Biochemist: The target is an anti-sigma-28 factor FlgM C-terminal domain-containing protein from Pseudomonadota, possibly just one domain of it.

Target sequence: MAQQMGSGEIADLVHQMEQSEDDPRRCYALVKQRISEFRQSGYAIPDDLVRMERALMVECMQASQGR

Starting minibinder: SDALSHLTDENATPEDVAELRRRVERLARRTARRPGPAGRFAEALLRILDRNPGLSVSVLKRMATSLRFAVRFGFSAETLEALPEAVEAQIRAQ

In silico complex, binder last:
Amino acid sequence: MAQQMGSGEIADLVHQMEQSEDDPRRCYALVKQRISEFRQSGYAIPDDLVRMERALMVECMQASQGR
Amino acid sequence: SDALSHLTDENATPEDVAELRRRVERLARRTARRPGPAGRFAEALLRILDRNPGLSVSVLKRMATSLRFAVRFGFSAETLEALPEAVEAQIRAQ
């Protein structure tokens, strides 16, 4: 079990991504950085954060296809 | 992107704020039709809107982004239950 639930971290990340909402590569970078911070601190990565990372990876691939 | 995305508390006219608020209300009402925690989250935001007629651009944009991200990323019930408190805290800070 994670040492700490991550719901407050998701709220903070939503705020952080507000200015980049239409830039999936920027949002992806922010999410990946947050995941890295969880790993380095030894906390379990919240499921919502993993889902965000997957969704943004797909969005970035779709953007590179000229959509 | 949204024509209102460039608004700030410094550059918005009262008409801009009113239009942004109407857009947030419409988005929340659409989201409230969803079953489960996303719908409940949207209803919580509608209650905040009703209690606070003079919300700032920054709070309104936070609500809109939170609603769009809740749907876009499929946030868990735990996260969606926590987001209204974050909005309330932002209101108290302003």

Where do they meet?

Structural biologist: On a mostly helical target surface, where nonpolar I10, A11, V14, M17, M52, A55 and L56 lie among acidic E18, E21, D48 and E59. The binder presents its third and fourth helices and the loop between them. All structures and outcomes here are computed, with each effect taken from a model's rating of the interface and none confirmed by experiment.

Biochemist: Each mutant is compared with the best design so far, the parent. Binder R62, in helix 3, rests against target H15 and makes a backbone hydrogen bond with E18. What does R62N do?

Structural biologist: Predicted affinity is higher, and this mutant becomes the parent. Asparagine only grazes target V14, H15 and E18, but binder T65 now reaches target V14, and binder F73 reaches M17. Removing the long side chain may let the helix settle differently.

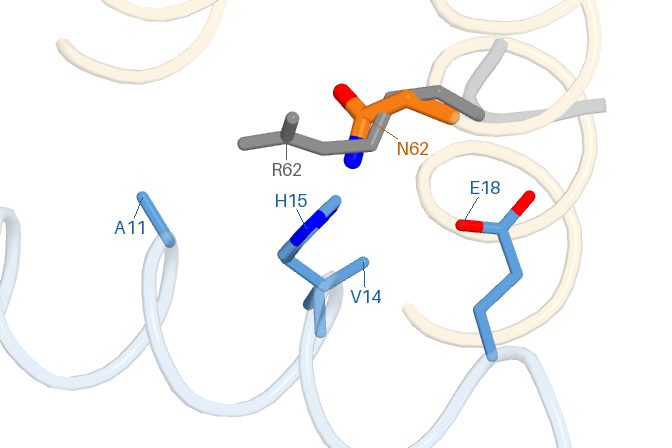
R62N near target A11, V14, H15 and E18, with the old side chain gray, the new one orange and target residues blue. Each close-up shows one of several predicted models, with close polar atoms joined by dashes; the text goes by what most predictions agree on, which may be fewer bonds.

Biochemist: Further along helix 3, F73 lies against target M17, M52, A55 and L56. How about F73W?

Structural biologist: The modelled interaction gets much weaker, and no reliable pose emerges. Tryptophan's larger ring system probably does not fit this nonpolar patch.

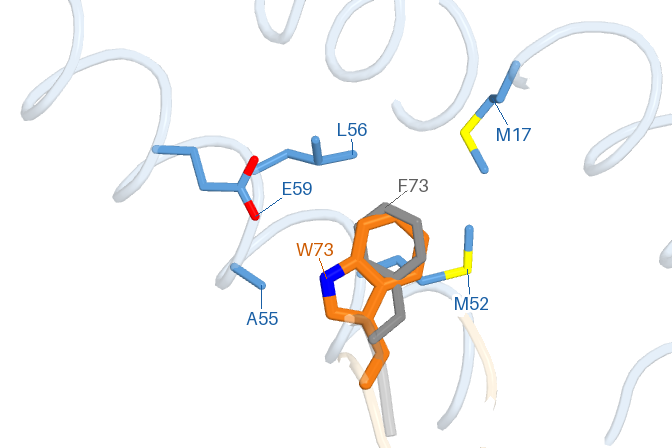
F73W with target M17, M52, A55, L56 and E59.

Biochemist: The parent's N62 only brushes target V14, H15 and E18. What happens with N62F?

Structural biologist: It is inferior by the score. The ring contacts target A11, V14 and H15, and other contacts form with E18 and S7, but binder T65 and R72 lose their hydrogen bonds to target E21. That shift may cost more than the added packing returns.

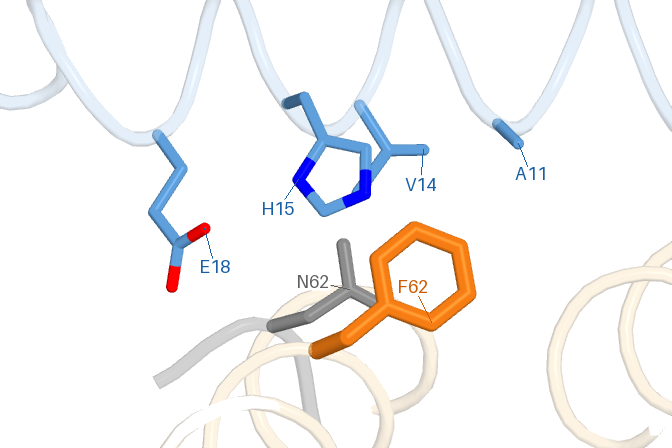
N62F beside target A11, V14, H15 and E18.

Biochemist: Binder R68, also in helix 3, lies against target E21 and forms a salt bridge with it. And R68V?

Structural biologist: That is predicted to weaken binding sharply, leaving the placement uncertain. Valine is short and uncharged, so it likely leaves the carboxylate without an important partner.

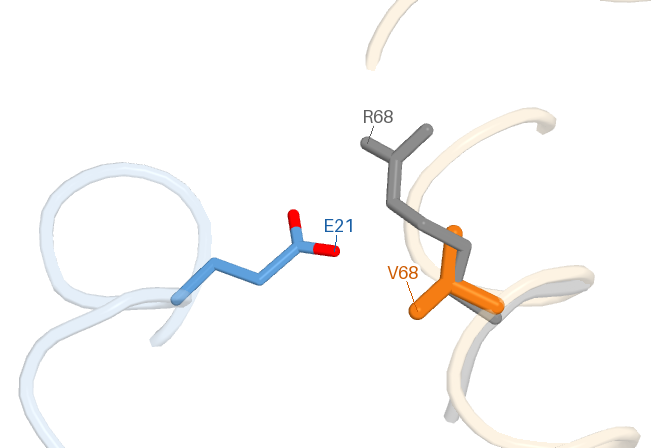
R68V overlaid on the parent's pose, with target E21.

Biochemist: In the binder's connecting loop, F75 touches target I10, V14, D48 and M52. What comes of F75L?

Structural biologist: Predicted affinity is lower. Leucine keeps target D48 and M52 but loses I10 and V14, so it seems too small to span the site. A new salt bridge from binder K61 to target E18 does not compensate.

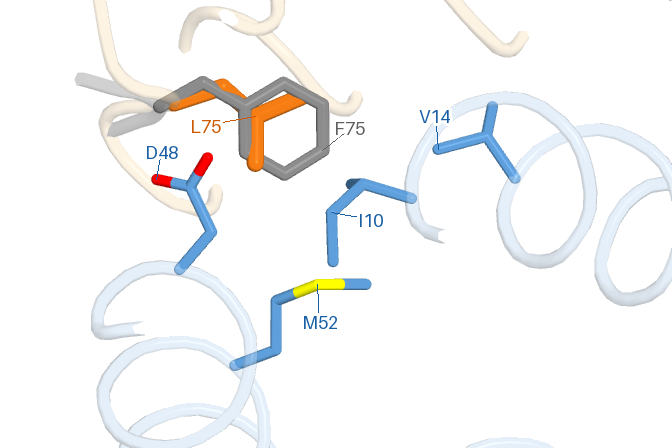
F75L among target I10, V14, D48 and M52.

Biochemist: Binder L83 sits in helix 4, against target A11. What about L83P?

Structural biologist: The mutant is far inferior by the score and has no dependable pose. Proline lacks the amide hydrogen that helical bonding uses, so it may distort the helix as well as removing leucine's contact.

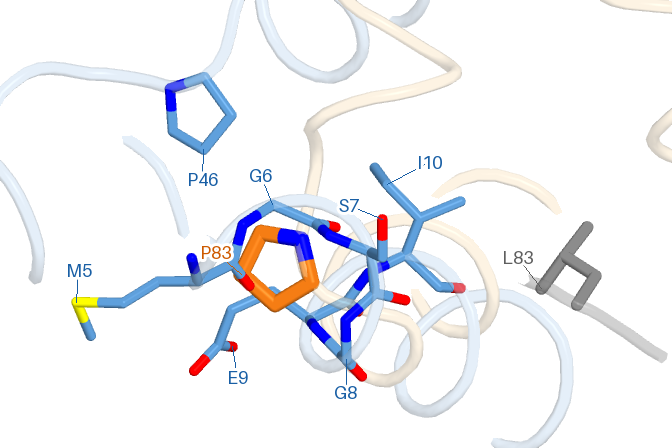
L83P overlaid on the parent's pose, near target residues including S7, G8, E9 and I10.

Biochemist: Back to binder F75, between target I10, V14, D48 and M52. How does F75Y fare?

Structural biologist: It is predicted to diminish binding greatly, and the model cannot place the binder with confidence. Tyrosine adds only a hydroxyl, which suggests there is no room or hydrogen-bonding partner for one here.

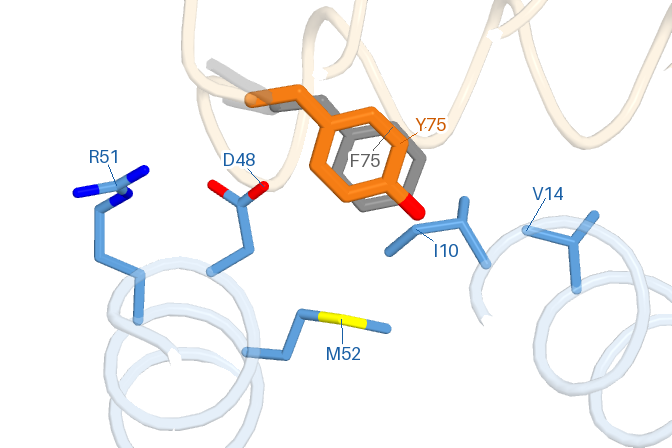
F75Y with target I10, V14, D48, R51 and M52.

Biochemist: F69, in binder helix 3, covers target V14, M17 and E21. What does F69L give?

Structural biologist: A much weaker modelled interaction. Leucine retains target V14 and M17 but loses E21. Binder T65 also loses its hydrogen bond to target E21, and binder F75 leaves V14. The broad ring probably keeps its neighbours seated, and the salt bridge that again appears between binder K61 and target E18 is no substitute.

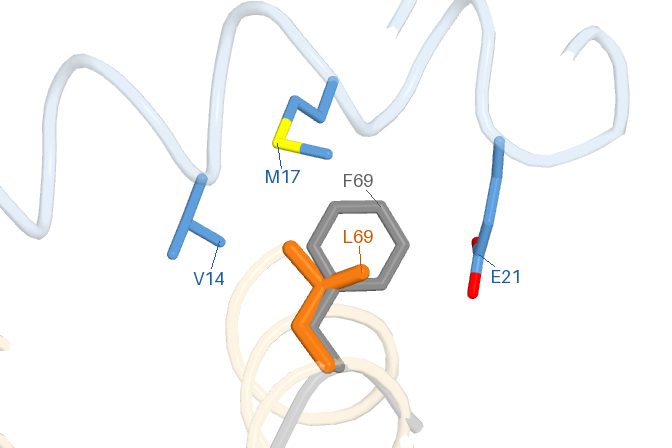
F69L against target V14, M17 and E21.

Biochemist: A helical turn earlier, binder T65 touches target V14 and E18 and hydrogen-bonds to E21. And T65N?

Structural biologist: Predicted affinity is far lower. Asparagine keeps only target E18, while binder R68 loses its salt bridge to E21 and binder R72 its hydrogen bond to that residue's backbone. Threonine's compact pairing of methyl and hydroxyl appears to support this whole polar network.

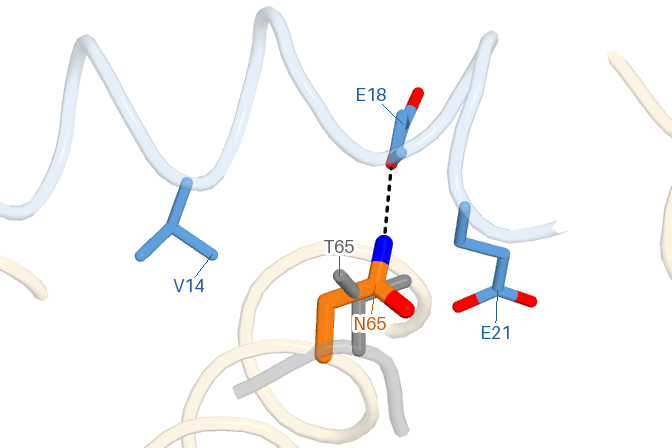
T65N with target V14, E18 and E21.

Biochemist: P84, in binder helix 4, has no lasting contact with the target. What is the result of P84V?

Structural biologist: It is predicted to boost binding, so the parent now carries R62N and P84V. Valine makes no lasting contact either, but binder A82 gains target S7 and binder L83 gains V14. Meanwhile binder T65 leaves target V14 and binder F73 leaves M17. Removing proline plausibly lets helix 4 lie better against the target.

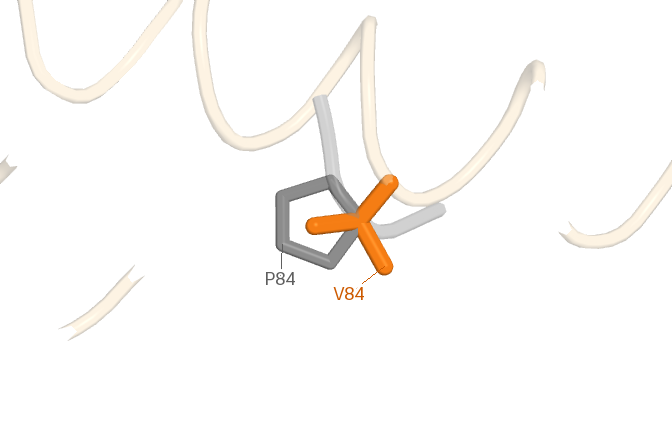
P84V, with no target residue close enough to be drawn.

Biochemist: On the same helix, binder A86 just skims target A11. How about A86I?

Structural biologist: The modelled interaction gets weaker. Isoleucine does press against target A11, so the contacts do not explain the drop. A bulky, branched side chain may sit awkwardly there.

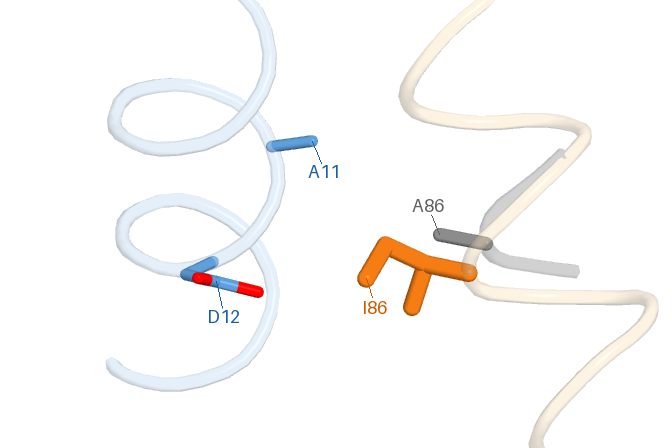
A86I near target A11 and D12.

Biochemist: S5, in a loop near the binder's N terminus, makes no consistent target contact. What does S5R do?

Structural biologist: Predicted affinity is about the same, and the parent stays. Arginine forms a salt bridge with target D22, and binder N62 leans on target H15. An exposed ion pair competes with water, which may be why it adds so little.

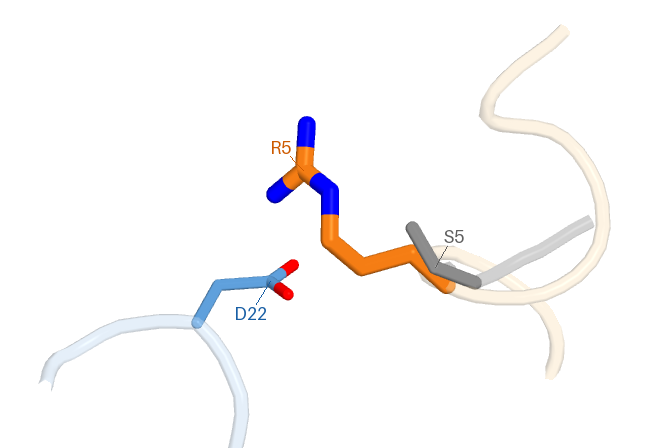
S5R with target D22.

Biochemist: Binder D50, in helix 2, has no regular contact with the target. And D50E?

Structural biologist: It ties with the parent by the score and is not kept. Glutamate preserves the charge and likewise stays off the interface.

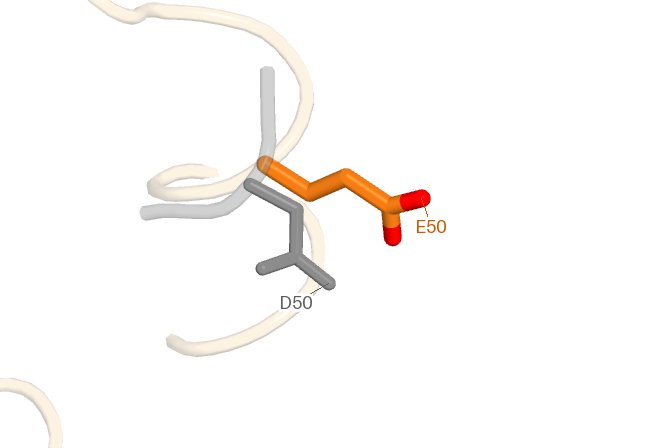
D50E, with no target residue within drawing range.

Biochemist: In the current parent, F73 rests on target M52, A55 and L56. What happens with F73A?

Structural biologist: The edit is predicted to weaken binding severely. Alanine touches only target R51, and binder F69 shifts toward target M52 and L56, abandoning V14 and E21. Together with the tryptophan result, this suggests the patch needs filling by something close to phenylalanine's size.

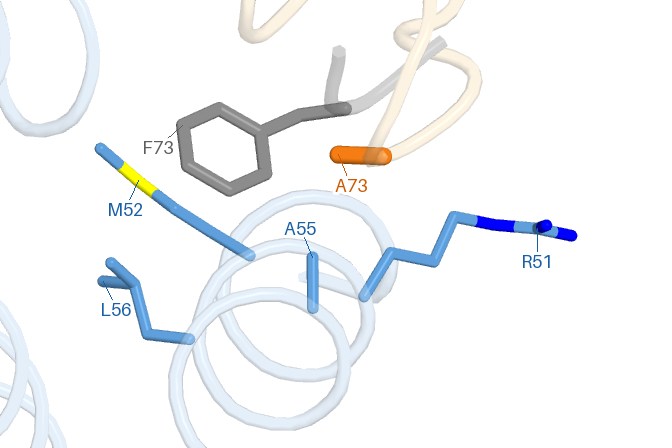
F73A with target R51, M52, A55 and L56.

Biochemist: L46, in binder helix 2, makes no sustained target contact. What about L46F?

Structural biologist: The modelled interaction is essentially unchanged, so leucine stays. The ring finds no steady partner on the target either.

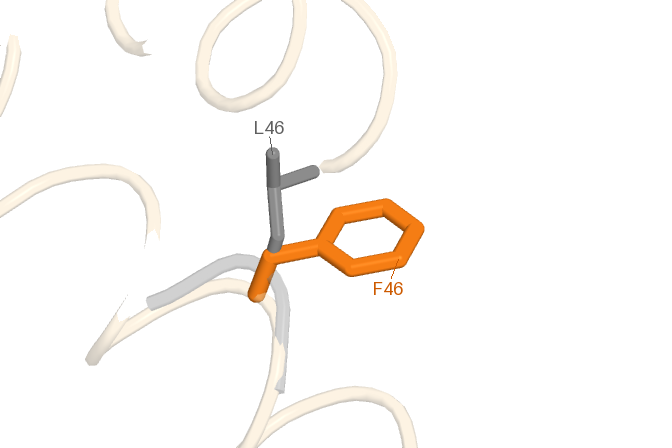
L46F, with no target residue near enough to show.

Biochemist: Binder A38, on that same helix, also lacks a stable target contact. How does A38V compare?

Structural biologist: There is no appreciable change in predicted binding, and alanine is retained. Valine remains off the interface, where its extra bulk seems to matter little.

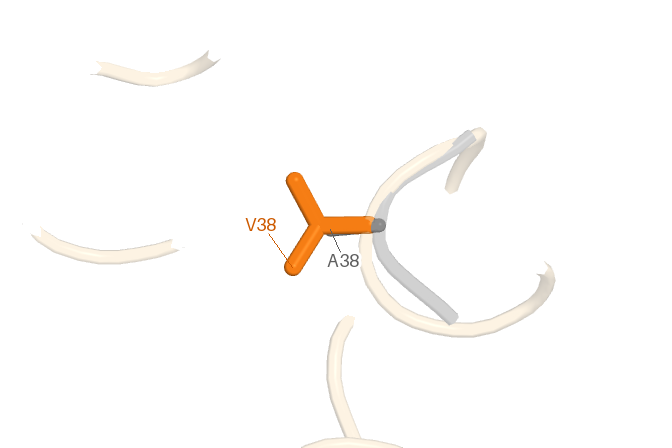
A38V, with no target residue close enough to appear.

Biochemist: With P84V in place, binder N62 lightly touches target H15. What does N62F do on this parent?

Structural biologist: This time predicted affinity is roughly level, and asparagine stays. The ring contacts target V14 and H15, and binder F73 regains target M17. The earlier losses at target E21 do not recur, so the edit's effect seems to depend on its background, though it helps in neither.

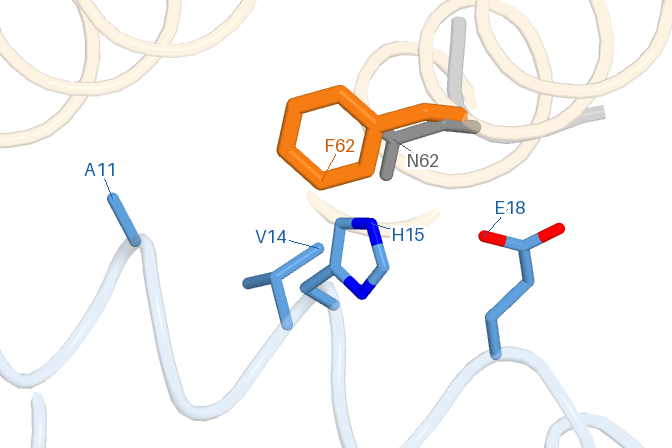
N62F in the parent carrying P84V, with target A11, V14, H15 and E18.

Biochemist: Which design comes out best overall?

Structural biologist: The one with R62N and P84V, which is superior to the start by the score and has a confidently predicted interface.

Final sequence: SDALSHLTDENATPEDVAELRRRVERLARRTARRPGPAGRFAEALLRILDRNPGLSVSVLKNMATSLRFAVRFGFSAETLEALVEAVEAQIRAQ

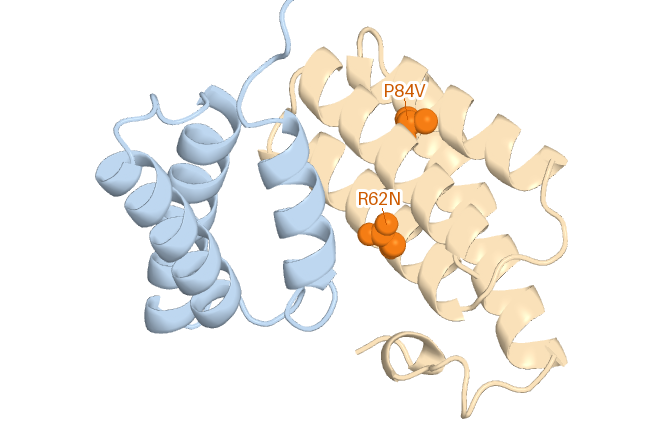
The whole final complex, with the target pale blue, the binder pale orange and the side chains that differ from the start as orange spheres.

Biochemist: So what does this target want from a binder?

Structural biologist: The predictions favor a closely fitted aromatic core, with binder F69 on target V14 and M17, F73 on M52, A55 and L56, and F75 spanning I10, V14 and M52. Around it, they favor a compact hydrogen-bonding threonine at binder position 65 and a long, positive arginine at 68, both meeting target E21. Binder R72 pairs with target E59, and binder S76 and T79 hydrogen-bond to target D48, although no edit tests those positions.

In helix 4, the predictions favor leucine at 83 against target A11 and V14, valine over proline at 84, and a small residue at 86. Asparagine suffices at binder position 62, while extra packing there or a peripheral salt bridge brings no predicted gain. The things to avoid are resizing the core phenylalanines, adding a hydroxyl at 75, placing proline at 83 or 84, and disturbing the network around target E21.